Scientist: An arginine on a loop near the target's N-terminus marks one end of this site. The target is an HTH gntR-type domain-containing protein from Bacillota, and the binder is a 78-residue minibinder.

Target sequence: MIQVDVRSRVPIYEQIINSIKQMSISGVLLPNEKLPSVRELAKDMTINPNTIQKAYQELERQGIIYIKRGQGTFINPDIKAKNKEEKMANLKEIISNIVVESIYLGISKEELIEIIKNIYEKNQVQ

Starting binder: SSFKEKFEEAEQRFKEIMESDEPVSEDEFLALMEQFNELQVELFDGSSLSPEENEYYSELTDKYEEELQEKYQKQQAQ

In silico complex, binder last:
Amino acid sequence: MIQVDVRSRVPIYEQIINSIKQMSISGVLLPNEKLPSVRELAKDMTINPNTIQKAYQELERQGIIYIKRGQGTFINPDIKAKNKEEKMANLKEIISNIVVESIYLGISKEELIEIIKNIYEKNQVQ
Amino acid sequence: SSFKEKFEEAEQRFKEIMESDEPVSEDEFLALMEQFNELQVELFDGSSLSPEENEYYSELTDKYEEELQEKYQKQQAQ
């Protein structure tokens, strides 16, 4: 289910965050579905529990998961971006950097748009 | 073996790797990272150590993991 690569330059906690977000978007993890506890995940995957805690804390901050005290951690059925205006501005900056790099590589606007379309299709977004 | 014995085994290997100018192999890196991760799981699960010892080993193991990861990533960038 969750897959991490210790060899990657991407920090493990970010890999966990991205994996859960992608599974939620694709429907592999359903709304209100219960996630493994930090302890369970750490044991199953042999990952530092502190790293998983960091990932779960960030997912909660982003509104991707919620915690029911005494019952566990769950996929948030209403995934809302907190501070949408600020997050949209940051997203636009990231996209700007992608466009600049694409121009440097000789990737056309049409090619970049096609790449974006394929990414949306892979994540099964309607 | 006891937690301290497992920790000392991993610590010895870590020190050998960090003292060497040689690149660490992928197999060695993965094996040692797994050893450190298993130690962290044991500490989280409630080892037989005192709370003070538990915190000491958890912090020290975190430090070793970060340093090992940093060395491996630096050699991959070459």

How do they meet?

Colleague: Every structure and verdict on binding here is computed, not measured. The binder's second helix runs from the target's loop residues Val6 and Arg7, past Thr46 and Asn48, to the target helix bearing Arg39 and Lys43. The binder's third helix adds hydrogen bonds. Each trial mutates the current lead, the best binder so far.

Scientist: What does E26D+F29L do?

Colleague: It ranks lower than the start. In the binder's second helix, Glu26 forms a salt bridge with target Arg7, and Phe29 rests against target Val6. Both replacements are smaller and may fall short of their partners, but the variant has no reliable pose to confirm that.

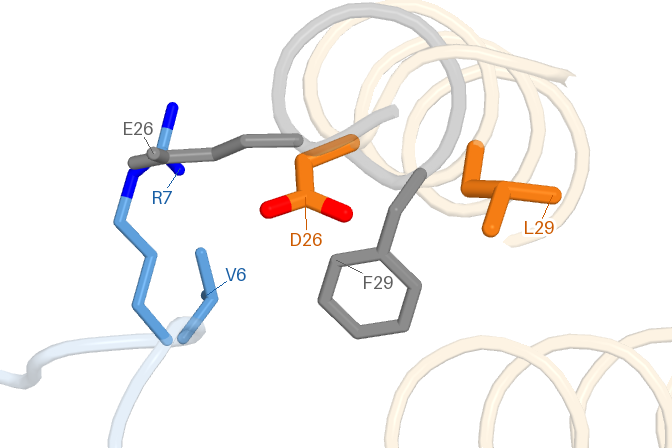
E26D+F29L near target Val6 and Arg7, with old side chains gray, new ones orange and target residues blue. Here and below, any dashes link polar atoms that lie close in one sampled model; a bond that most other predictions lack is treated as absent in the text.

Scientist: And L30W+F44I?

Colleague: The calculation strongly disfavors it. Binder Leu30 lies against target Arg7, while Phe44, farther along the same helix, covers target Val38, Arg39 and Pro49. Tryptophan may crowd the loop, and isoleucine may cover less than the ring. The variant's placement is uncertain, and neither mutation can be singled out.

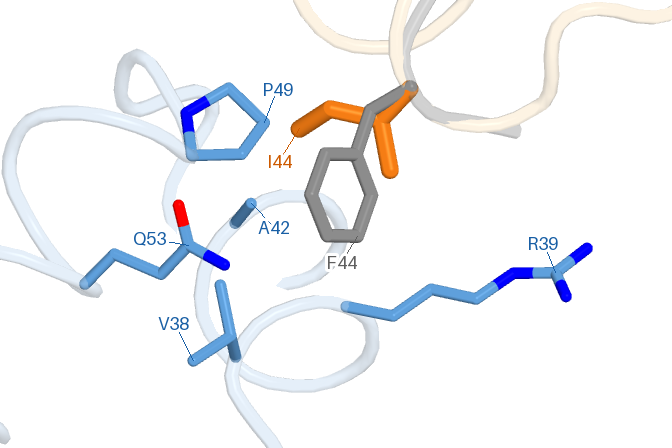
F44I, overlaid on the earlier design's pose, near target Val38, Arg39 and Pro49.

Scientist: How about M33R+E65V?

Colleague: It ranks far lower. Binder Met33 touches target Val6, and Glu65, in the third helix, hydrogen-bonds to target Asn48. Arginine would bring charge to a nonpolar contact, and valine's side chain cannot hydrogen-bond. Without a trustworthy pose, both explanations are inferences.

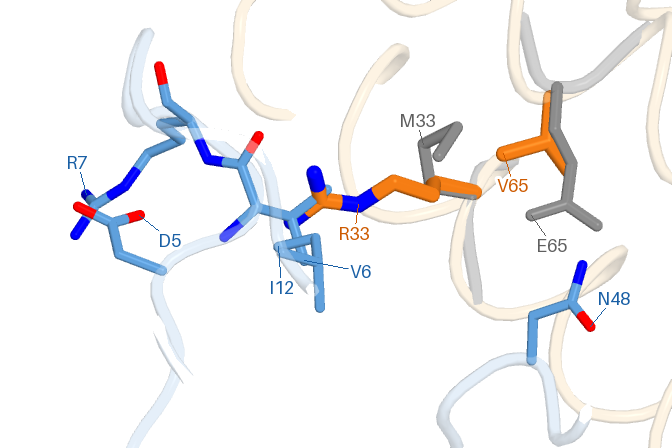
M33R+E65V, overlaid on the earlier design's pose, near target Val6, Arg7 and Asn48.

Scientist: What comes of M33T+Y72K?

Colleague: It is expected to hurt. Threonine has less reach toward target Val6 than methionine. Binder Tyr72, in the third helix, lies against target Arg7, where lysine could introduce repulsion. The modelled complex is too uncertain to settle either point.

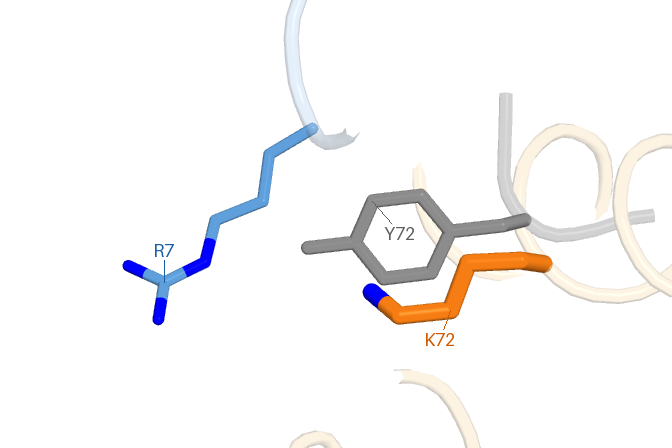
Y72K beside target Arg7.

Scientist: And F29Y alone?

Colleague: It is predicted to destabilize the complex greatly. The only addition is a hydroxyl on the ring that meets target Val6. No dependable pose emerges, but the spot may lack room or a partner for that polar group.

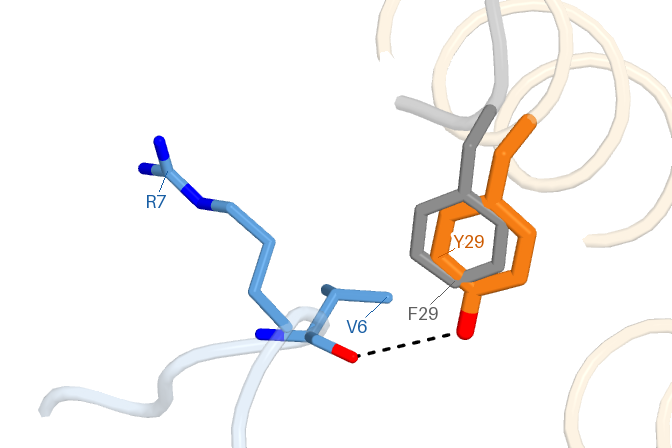
F29Y beside target Val6 and Arg7.

Scientist: Where does E38Q+V41L land?

Colleague: About level with the start, which remains the current lead. In the binder's second helix, Gln38 touches target Thr46 as glutamate does, so that charge seems dispensable. Leu41 keeps valine's contacts with target Ala42, Lys43 and Pro49, reaching nothing new.

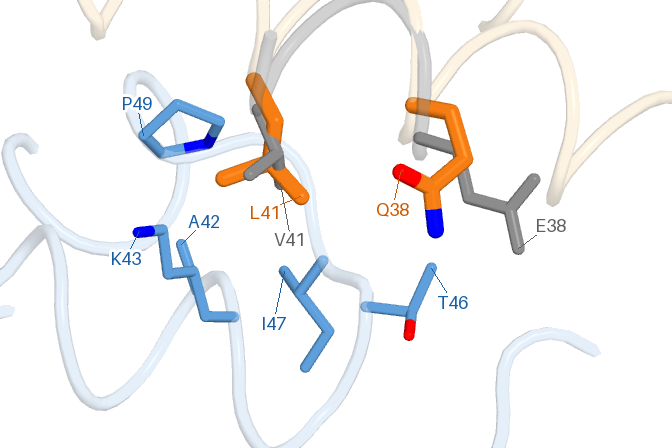
E38Q+V41L near target Ala42, Lys43, Thr46 and Pro49.

Scientist: What about D45E?

Colleague: The ranking hardly moves. Binder Asp45 forms salt bridges with target Arg39 and Lys43, and glutamate preserves them while its packing shifts from Arg39 to Lys43. Those flexible partners apparently accommodate either acid. Asp45 stays.

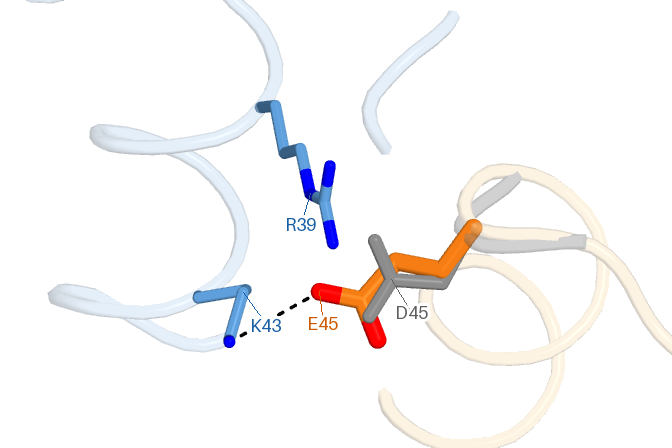
D45E with target Arg39 and Lys43.

Scientist: How does E34K+N54T fare?

Colleague: It ranks higher and becomes the current lead. Binder residue 34 only grazes target Thr46 before and after, and residue 54, in the third helix, has no consistent target partner in either form. The contacts don't explain the gain.

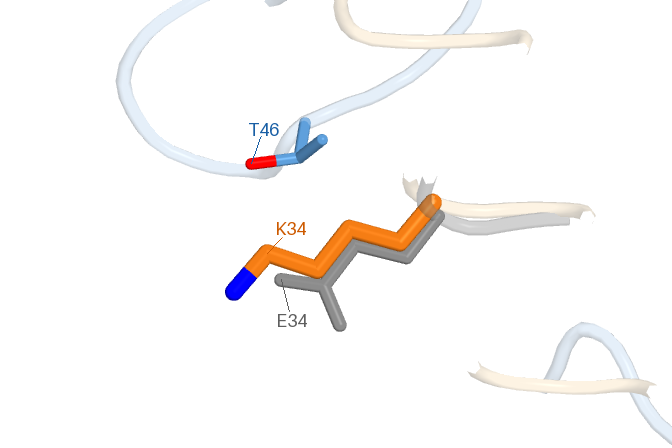
E34K near target Thr46.

Scientist: And Q40L+D45Y?

Colleague: It roughly ties with the current lead and isn't kept. Binder Leu40 meets target Asn48 as glutamine does. Tyr45 trades the salt bridges for packing against target Arg39, Lys43 and Pro49. Meanwhile, binder Phe44 leaves target Val38 and Arg39 for Asn50, and binder Val41 loses Pro49. The gains and losses may cancel.

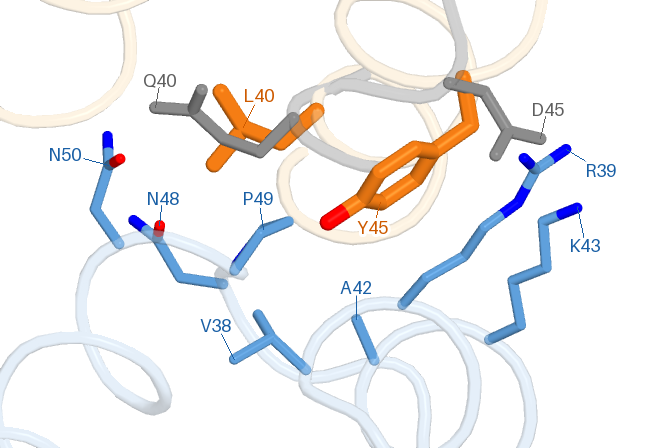
Q40L+D45Y near target Arg39, Lys43, Asn48 and Pro49.

Scientist: What happens with N37S+Y72W?

Colleague: The calculation favors it, and both mutations carry forward. Binder Ser37 stays against target Thr46 and Ile47 but lacks asparagine's hydrogen bond to the Thr46 backbone. Trp72 keeps the packing against target Arg7 and adds a hydrogen bond to its backbone. An indole offers both a broad face and an NH donor, which may be the benefit, though the trial doesn't separate the mutations.

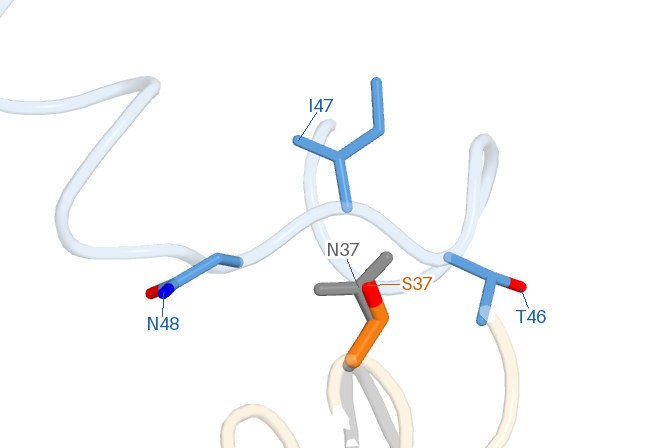
N37S beside target Thr46, Ile47 and Asn48.

Scientist: What does Q73W do?

Colleague: It ranks about the same, so Gln73 stays in the binder's third helix. Glutamine hydrogen-bonds to the backbone of target Arg7 and Ser8 and touches Arg9. Tryptophan keeps the Ser8 and Arg9 contacts only. Binder Gln69 also loses its bond to target Val6, while binder Glu65 gains packing against Asn48, perhaps compensating.

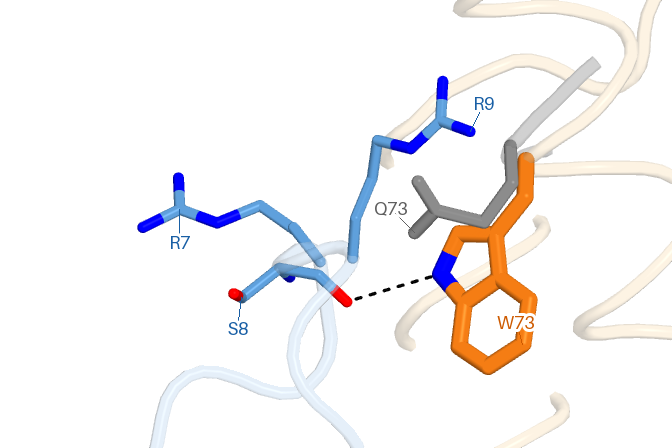
Q73W near target Arg7, Ser8 and Arg9.

Scientist: And E26K+Q73H?

Colleague: It is expected to hurt badly. Lysine puts a positive charge where binder Glu26 pairs with target Arg7, and histidine may not reproduce glutamine's bonds to the loop backbone. Repulsion is a plausible cause, but the pose is unresolved and histidine could contribute.

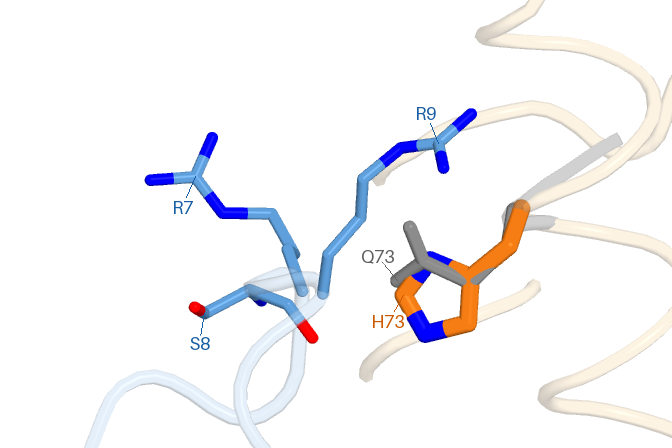
Q73H near target Arg7, Ser8 and Arg9.

Scientist: How does V41I compare?

Colleague: It is predicted to stabilize the complex and joins the current lead. Isoleucine keeps target Ala42, Lys43 and Pro49 and also reaches Thr46. Elsewhere, binder Leu30 picks up target Val6, and binder Ser37 and Asp62 gain hydrogen bonds to the Asn48 backbone and to Asn50, respectively. Leucine, equally large, brings no gain alongside E38Q, so the advantage may lie in extending valine while keeping its branching near the backbone.

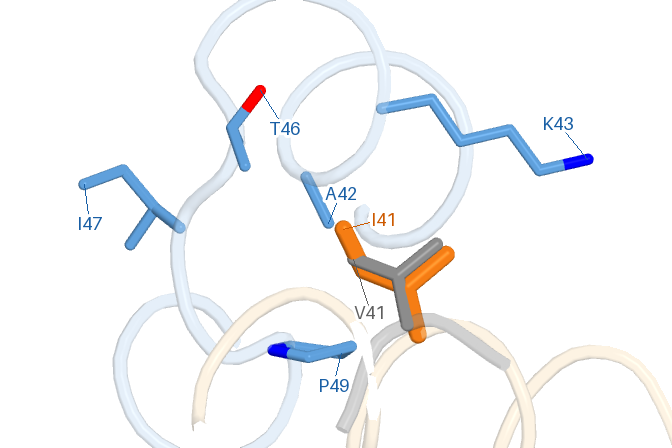
V41I among target Ala42, Lys43, Thr46 and Pro49.

Scientist: What about I41V+D45L?

Colleague: It ranks far lower. Binder Val41 now touches only target Ala42, and Leu45 lies against target Arg39 and Lys43 without salt bridges. Binder Leu30, Lys34 and Ser37 lose target Val6, Thr46 and Ile47, respectively. Undoing isoleucine probably explains part of the drop. Losing the acid may add to it, although tyrosine is tolerated there in the earlier pairing.

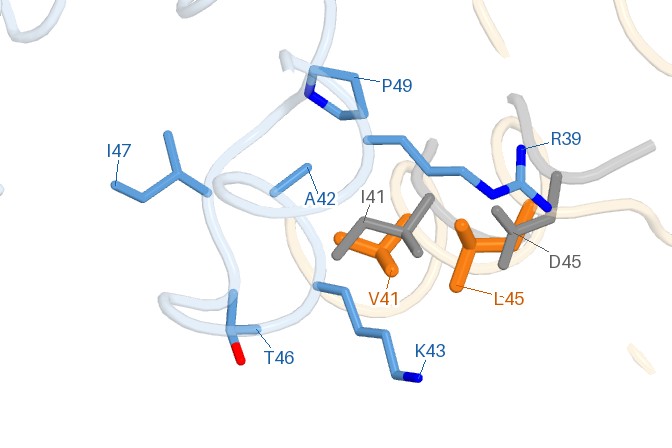
I41V+D45L near target Arg39, Ala42, Lys43 and Thr46.

Scientist: And F44L+E65D?

Colleague: It is heavily disfavored by the calculation. Binder Leu44 retains target Arg39 and Pro49 but misses Val38, while Asp65 still hydrogen-bonds to target Asn48. Binder Gln40 gains Pro49, but at the target's N-terminal loop, binder Phe29 loses Val6 and Arg7, and Leu30 loses Val6. Either shorter side chain might shift how the whole binder sits.

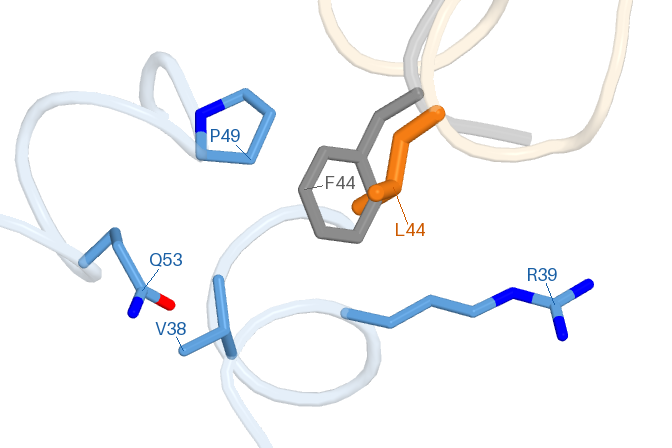
F44L near target Val38, Arg39, Pro49 and Gln53.

Scientist: What comes of L30V+A31S?

Colleague: It is predicted to make little difference and isn't adopted. Binder Val30 keeps target Arg7 but not Val6, and residue 31 has no lasting target contact either way. Binder Met33 also loses Val6, and Ile41 loses target Thr46, so those contacts don't appear essential.

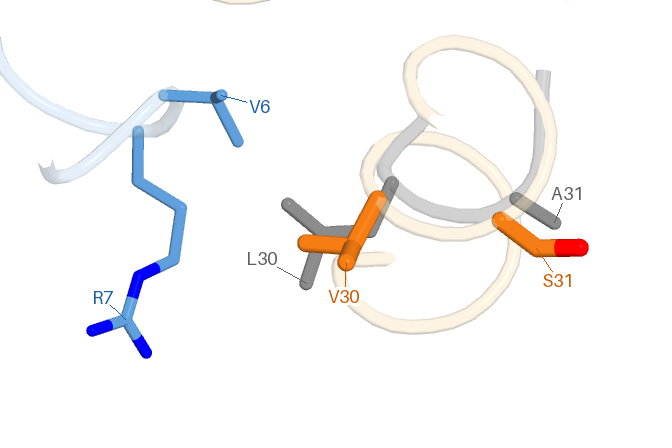
L30V+A31S near target Val6 and Arg7.

Scientist: Which design is best overall?

Colleague: The one carrying E34K+N37S+V41I+N54T+Y72W. It ranks far above the start, and its interface is predicted with confidence.

Final binder: SSFKEKFEEAEQRFKEIMESDEPVSEDEFLALMKQFSELQIELFDGSSLSPEETEYYSELTDKYEEELQEKWQKQQAQ

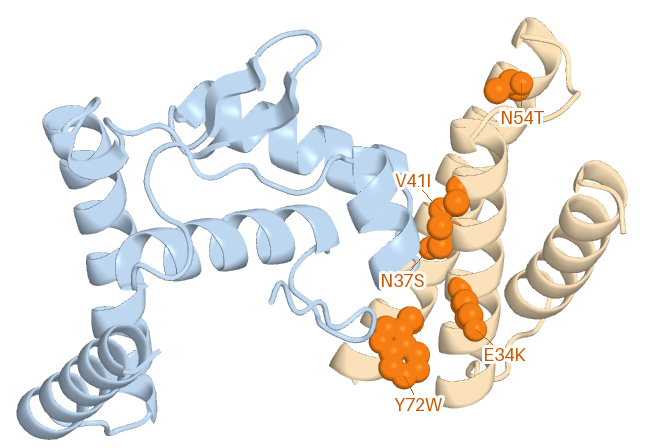
The final complex, with the target pale blue, the binder pale orange and side chains that differ from the start as orange spheres.

Scientist: So what does this target want from a binder?

Colleague: Around target Val6 and Arg7, the predictions favor an acid at binder position 26, phenylalanine at 29, nonpolar side chains at 30 and 33, and tryptophan at 72, the last supported only together with serine at 37. Against the target's Val38 to Pro49 stretch, they favor isoleucine at 41 and phenylalanine at 44. Either acid at 45 suits target Arg39 and Lys43, while binder Asp62 and Glu65 supply hydrogen bonds around target Asn48. Binder positions 38, 40 and 73 appear to allow some variation.

The clearest thing to avoid is tyrosine at 29. Paired mutations also argue, less directly, against positive charges at 26, 33 or 72, tryptophan at 30, and replacing the ring at 44 with a smaller aliphatic side chain.